# Mutating a nanobody against an MI domain-containing protein

The target is an MI domain-containing protein: MFITTNVHVPQKNTEPIILEYLEHGDTGEAILAFDEIPFGSKRFMIPVIAVEIAMDHKPSHREMTSVLVSDLYGRVVTQKDIGRAFDMLLKNLSDLILDTPDAPTVLGNFIARAIADDCLPPKFVQSYKDKVECDHAR

The starting design is a 118-residue nanobody: QVQLVESGGGLVQAGGSLRLSCAASGSILDFLYMGWYRQAPGKERELVAAIFPLVDSTYYADSVKGRFTISRDNAKNTVYLQMNSLKPEDTAVYYCAAQGIITGKQYWGQGTQVTVSS

Here is the predicted structure of the unmutated complex.
Amino acid sequence: MFITTNVHVPQKNTEPIILEYLEHGDTGEAILAFDEIPFGSKRFMIPVIAVEIAMDHKPSHREMTSVLVSDLYGRVVTQKDIGRAFDMLLKNLSDLILDTPDAPTVLGNFIARAIADDCLPPKFVQSYKDKVECDHAR
Amino acid sequence: QVQLVESGGGLVQAGGSLRLSCAASGSILDFLYMGWYRQAPGKERELVAAIFPLVDSTYYADSVKGRFTISRDNAKNTVYLQMNSLKPEDTAVYYCAAQGIITGKQYWGQGTQVTVSS
């Protein structure tokens, strides 16, 4: 049996769960809802979509989103998934700024919080620095 | 403690060019972004251009696209803003800004005045 995953599945399935979570604050319910969805290799999209939604919401919802990312870690998403999510958000920053002028600061706060919560390792930063230094030196 | 020091501001005729520099006291690879805001009299501070060193990406406000270029020299821990085809509307105090990745802390320079005469 093949499960067909398309580009709409992560967005369509994740957004309602995040919006409901922002309403009620129940991470346990959100985890259960995400576990029912066959994301396959796209679980990294959960933190991407959560952060994008939070950029359009109040500061209190941004705090709730950081809590959710920390609670999803080890249950729904791996450390690699979270790193991949922030990599995608960083690479899309120019588009995010179009809708959210302070997106760089907001994203920076999410990254710093994820490092402080131990769901994103400090070596996430070091791996980029090593890549940049290697390319520059060569 | 990170310090940002701007230079290169001044008075220039419309259509002219200026190059702003911002030297950081530490590695710019420790920042999520480094860039330039500007504030004209009676207006709010606005983001003009930014560079994101970890992903080698840049941002420009629509009002400066095609005229301004942000660049970096990692060895000197310096970011540059090349401003071409300057207009009187570009007159403002230009502030260098950066955000530390690990702490999330925002740093600001003292500002440098750019005045474009018509």

All structures and changes in binding described here come from computation, and none has been checked by experiment. Residues are numbered sequentially along each chain, not by an antibody scheme.

The nanobody sets its three binding loops against a largely helical surface. In CDR1, L32 and Y33 meet target P104, while D30 forms a salt bridge with target K129. CDR2 covers a hydrophobic patch that includes target L90, L93 and I97. In CDR3, Q99 hydrogen-bonds to target T105 and N109, and I101 and I102 rest on target V125 and I115.

## Step 1: I101→L

In CDR3, I101 lies against target V125. With I101→L, the modelled complex seems more loosely bound, so isoleucine stays.

The variant has no reliable pose. Leucine is the same size as isoleucine but branches farther from the backbone, which suggests that shape matters here.

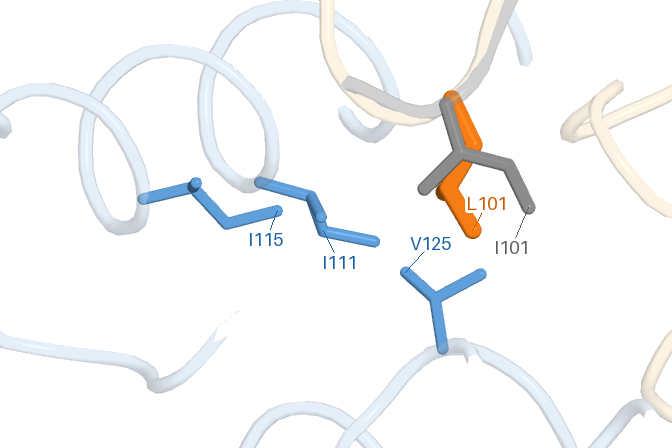
I101→L near target I111, I115 and V125, with the old side chain gray, the new one orange and target residues blue. Here and below, any dashes link polar atoms that lie close in one sampled model; the discussion ignores those that don't recur across predictions.

## Step 2: Y59→I

Y59 in CDR2 touches target I97. If the binder is edited by Y59→I, it is predicted to bind about as strongly, and the running best is unchanged.

Isoleucine contacts target L93 and S94 instead, perhaps trading one patch of packing for a comparable one.

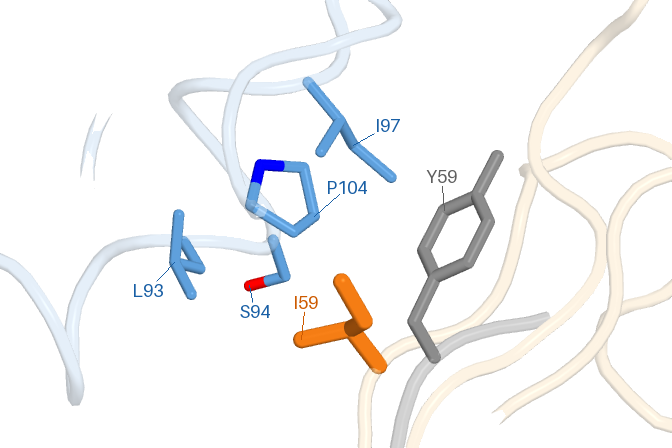
Y59→I near target L93, S94, I97 and P104.

## Step 3: L32→H

L32 in CDR1 rests on target L90 and P104. Engineered into the running best, L32→H greatly tightens predicted binding and is carried forward.

Histidine hydrogen-bonds to the backbone of target P104 and lies against target G108. Its ring probably supplies a well-placed polar partner for that backbone, which leucine's side chain cannot do.

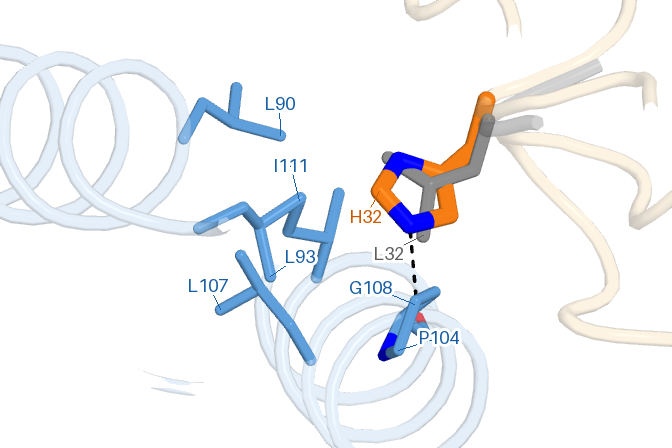
L32→H near target L90, P104 and G108.

## Step 4: Y33→R, P53→F and I102→E

Y33 touches target P104 and hydrogen-bonds to target T105. P53 meets target Y128 through packing and a backbone hydrogen bond, and I102 touches target I115. Swapped into the running best, these mutations severely impair predicted binding and are dropped.

The nanobody docks differently, with R33 forming a salt bridge to target D35 and a hydrogen bond to the backbone of target R75. F53 has no stable contact, and E102 grazes target K80. Adding charges at packing positions may disfavor the original site, but no mutation is tested alone.

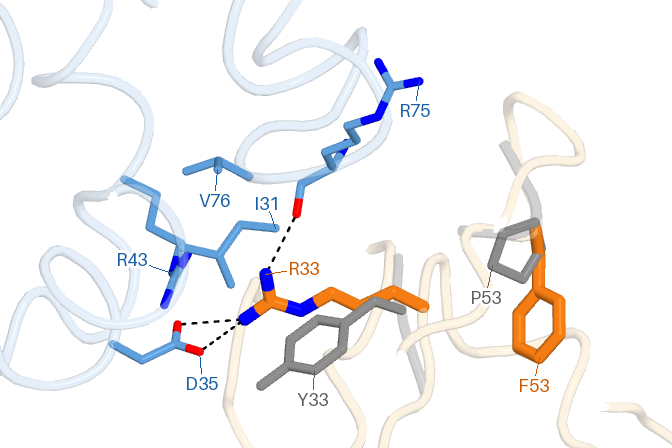
Y33→R and P53→F near target D35, R43 and R75, with the old binder laid onto the new pose.

## Step 5: G104→Y

Binder G104, in CDR3, brushes target G108, N109 and A112. With G104→Y, the modelled complex seems far more loosely bound, so glycine stays.

No convincing pose emerges. The loop may lack room for a side chain beside this helix, or may need glycine's backbone flexibility.

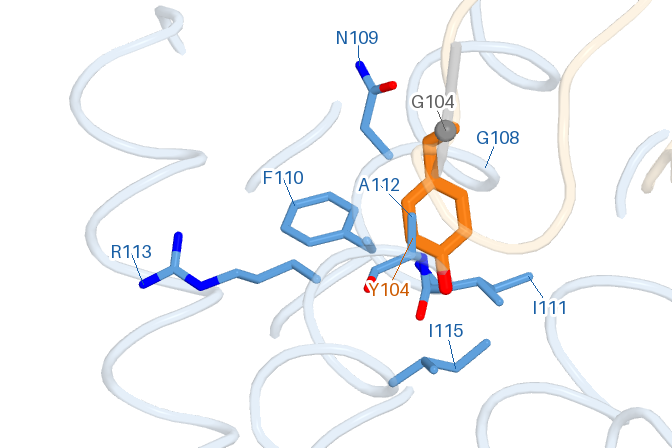
G104→Y laid onto the earlier pose, near target G108, N109 and A112.

## Step 6: Y33→I and G104→S

Y33 contacts target P104 and T105, while binder G104 skims the helix around target N109. If the binder receives both mutations, it is expected to bind much less strongly. Neither is kept.

The variant cannot be placed with confidence. Even serine may be unwelcome at binder position 104, though losing the aromatic ring at 33 could also be responsible.

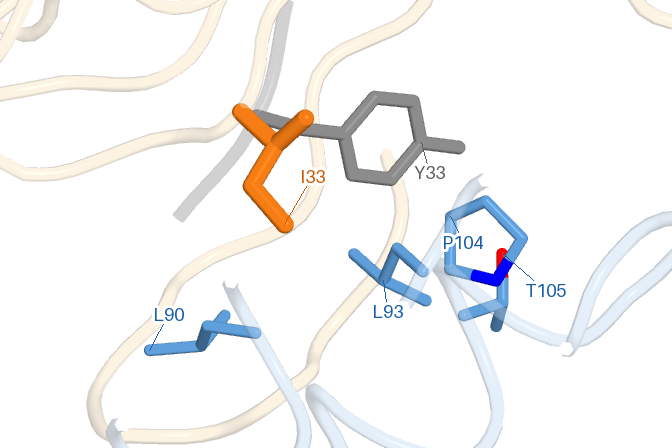
Y33→I laid onto the earlier pose, near target P104 and T105.

## Step 7: P53→L and Y59→Q

P53 contacts target Y128, and Y59 now rests on target S94 and I97. Engineered into the running best, the pair loosens predicted binding and is set aside.

L53 only grazes target V132. Q59 still touches target I97, which binder F52 also reaches. Lost contact with target Y128 or S94 may contribute, but the effects cannot be separated.

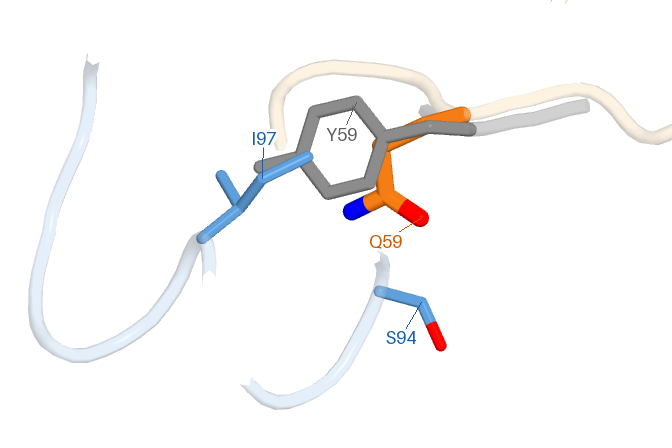
Y59→Q near target S94 and I97.

## Step 8: V55→P

V55 in CDR2 sits against target L90 and K91. Swapped into the running best, V55→P sharply impairs computed binding, so valine stays.

No dependable pose is found. Proline restricts the backbone and removes its amide hydrogen, which may distort the loop.

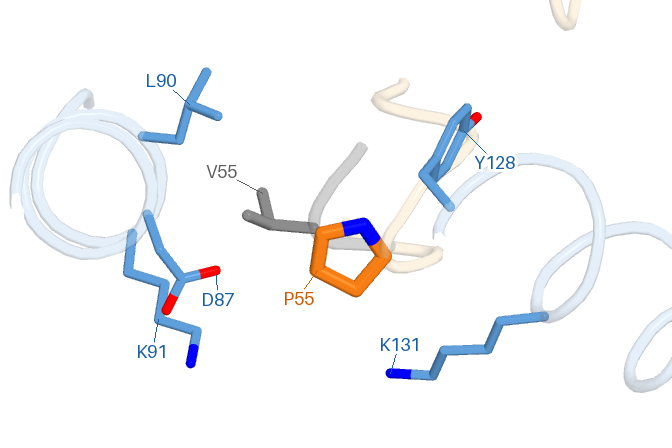
V55→P laid onto the earlier pose, near target L90, K91 and Y128.

## Step 9: H32→Y

H32 hydrogen-bonds to the backbone of target P104 and touches target G108. With H32→Y, the modelled complex seems far more loosely bound, and histidine is retained.

The binder adopts another pose, where Y32 hydrogen-bonds to target D95. Tyrosine is probably too long to reproduce histidine's bond.

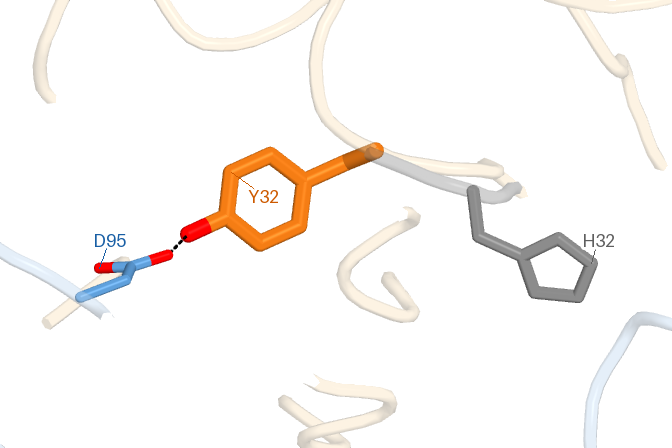
H32→Y near target D95, with the old binder laid onto the new pose.

## Step 10: P53→Y, Y59→L and Q99→F

P53 meets target Y128, and Y59 meets target S94 and I97. Q99 lies over target G108, hydrogen-bonding to target N109 and the T105 backbone. Edited at all three positions, the binder is predicted to bind much less strongly, so the running best stands.

There is no trustworthy pose. Phenylalanine cannot make glutamine's side-chain hydrogen bonds, a plausible cost, although the other mutations may share the blame.

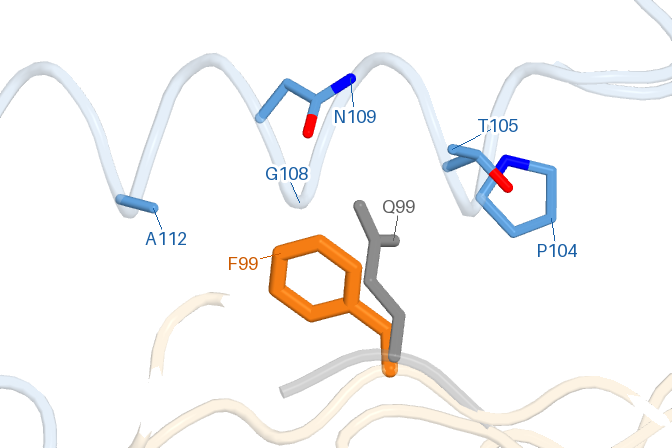
Q99→F near target T105, G108 and N109.

## Step 11: L29→M and Y33→W

In CDR1, L29 touches target V132 and E133, while Y33 contacts target P104 and T105. Engineered into the running best, these mutations tighten predicted binding, and both are carried forward.

M29 lies against target K129 and V132, and W33 stays on target P104. Hydrogen bonds to target T105 from binder Y33 and Q106 are lost. Better packing by flexible methionine or the broader tryptophan ring may outweigh that loss.

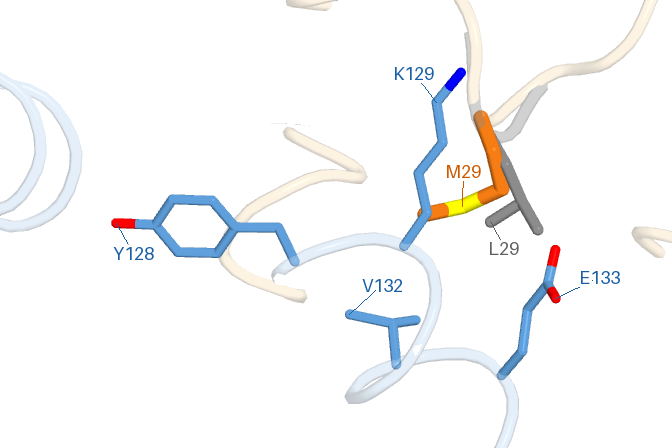
L29→M near target K129, V132 and E133.

## Step 12: F52→L, L54→E and Y59→F

F52 covers target L93 and P104, L54 touches target Y128, and Y59 touches target I97. Swapped into the running best, the trio severely impairs predicted binding and is discarded.

The variant finds no reliable placement. Putting a charge beside a hydrophobic patch is one likely cost, and removing the ring at 52 may be another.

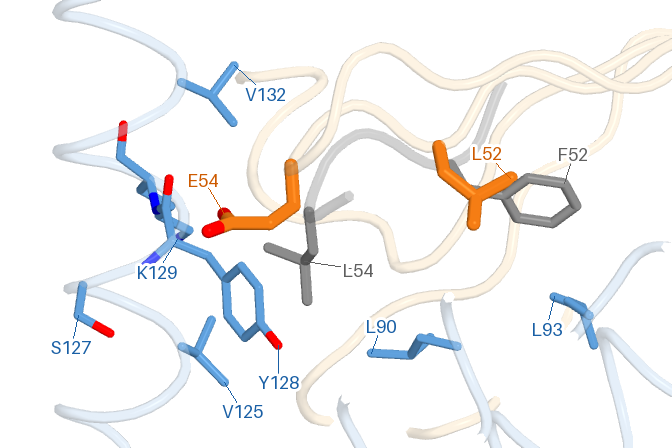
L54→E and F52→L laid onto the earlier pose, near target L90, L93 and Y128.

## Step 13: P53→I, G100→L and I101→V

P53 now only brushes target V132, G100 has no stable contact, and I101 rests on target V125. With all three mutations, the modelled complex seems more tightly bound and becomes the running best.

Contacts at these positions are unchanged. Elsewhere, binder Q106 regains its hydrogen bond to target T105, and H32 loses contact with target G108. The contacts do not clearly explain the gain, which might come from loop shape.

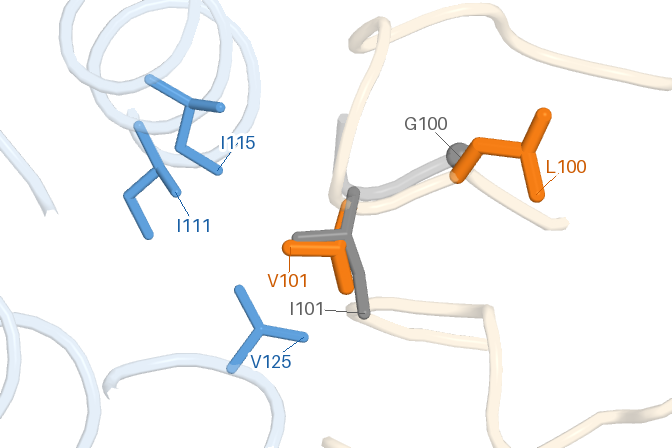
I101→V and G100→L near target I111, I115 and V125.

## Step 14: H32→S

H32 still hydrogen-bonds to the backbone of target P104. If the binder is edited by H32→S, it is expected to bind less strongly, so histidine stays.

Serine merely grazes target G108, and binder W33 takes up a bond to the target's P104 backbone. Serine is probably too short to replace histidine, and the substitute bond apparently does not fully compensate.

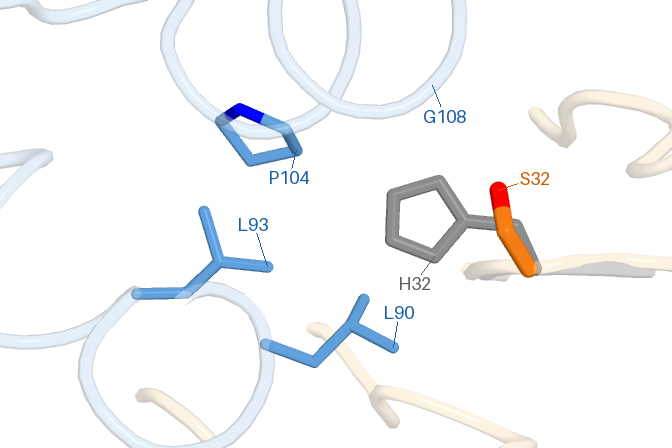
H32→S near target P104 and G108.

## Step 15: L54→I and T103→Y

L54 rests on target L90 and Y128, while T103 skims target A112. Engineered into the running best, the pair loosens computed binding and is dropped.

Both positions keep their partners, and binder H32, V55 and Y59 gain contacts with target G108, Y128 and S94, respectively. These contacts do not account for the decline.

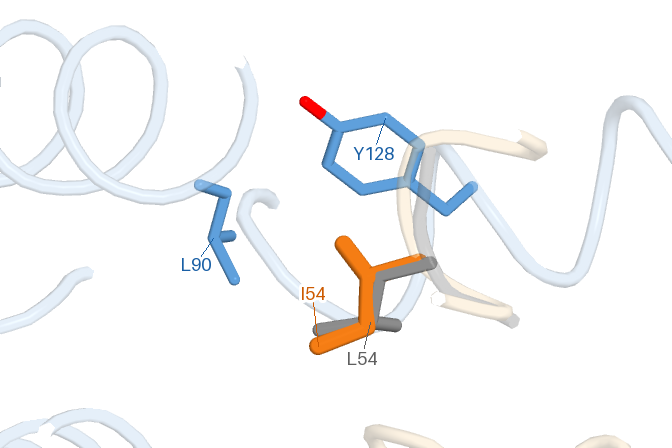
L54→I near target L90 and Y128.

## Step 16: D30→E, F52→Y and V101→L

D30 pairs with target K129, F52 covers target L93, I97 and P104, and V101 touches target V125. Swapped into the running best, these mutations greatly impair predicted binding, and none is kept.

Although each is chemically conservative, no credible pose remains. Leucine at 101 is a suspect, given step 1, but a longer acid at 30 or a buried hydroxyl at 52 could contribute.

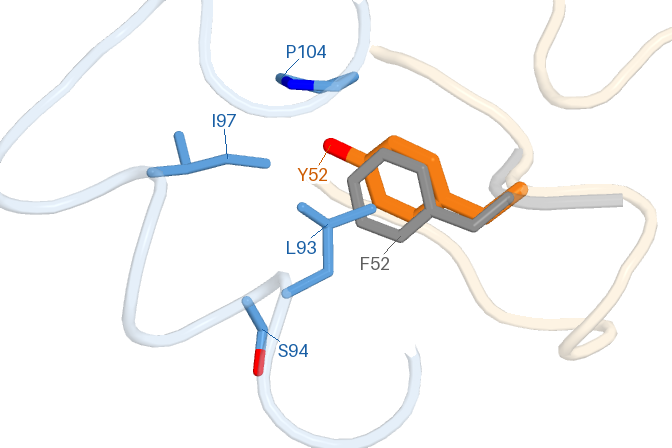
F52→Y near target L93, S94, I97 and P104.

## Step 17: V55→Y

V55 lies against target L90 and K91. With V55→Y, the modelled complex seems more loosely bound, so valine stays.

Tyrosine keeps both partners, reaches target Y128 and hydrogen-bonds to target D87. The added contacts leave the loss unexplained, though accommodating the ring may strain the loop.

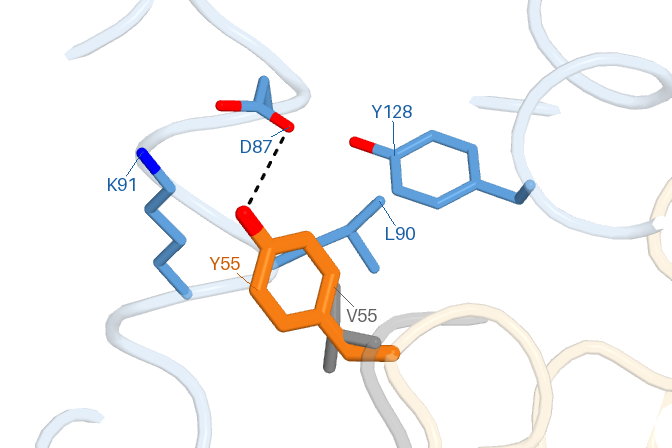
V55→Y near target D87, L90, K91 and Y128.

## The resulting design

The overall best design is: QVQLVESGGGLVQAGGSLRLSCAASGSIMDFHWMGWYRQAPGKERELVAAIFILVDSTYYADSVKGRFTISRDNAKNTVYLQMNSLKPEDTAVYYCAAQLVITGKQYWGQGTQVTVSS

It carries L32→H from step 3, L29→M and Y33→W from step 11, and P53→I, G100→L and I101→V from step 13. It is predicted to bind far better than the start, with a confidently modelled interface.

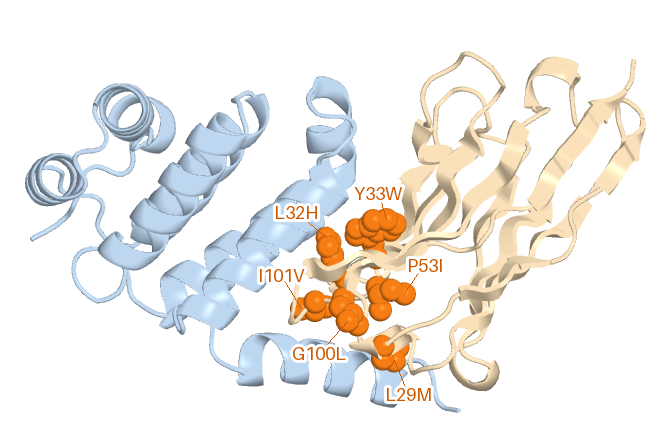
The final complex, with the target pale blue, the binder pale orange and side chains that differ from the start as orange spheres.

## What this target wants from a binder

The predictions favor hydrophobic packing combined with precisely placed polar groups. The clearest preference is histidine at binder position 32, bonding to the backbone of target P104, where leucine, serine and tyrosine all fare worse. The favored design also keeps D30 paired with target K129, Q99 bonded to target T105 and N109, and Q106 bonded to target T105, though none is tested alone.

For packing, the predictions favor aromatic rings at binder positions 33 and 52 around target P104, leucine at 54 and compact valine at 55 against target L90, and a β-branched residue at 101 against target V125. Position 59 accepts tyrosine or isoleucine. Binder M29, W33, I53, L100 and V101 are supported only in their groups.

The predictions argue against proline or tyrosine at 55, leucine at 101 and replacing binder G104, and less directly against charges at packing positions. Extra contacts alone do not ensure tighter predicted binding, and every variant that shifts or loses the pose fares worse.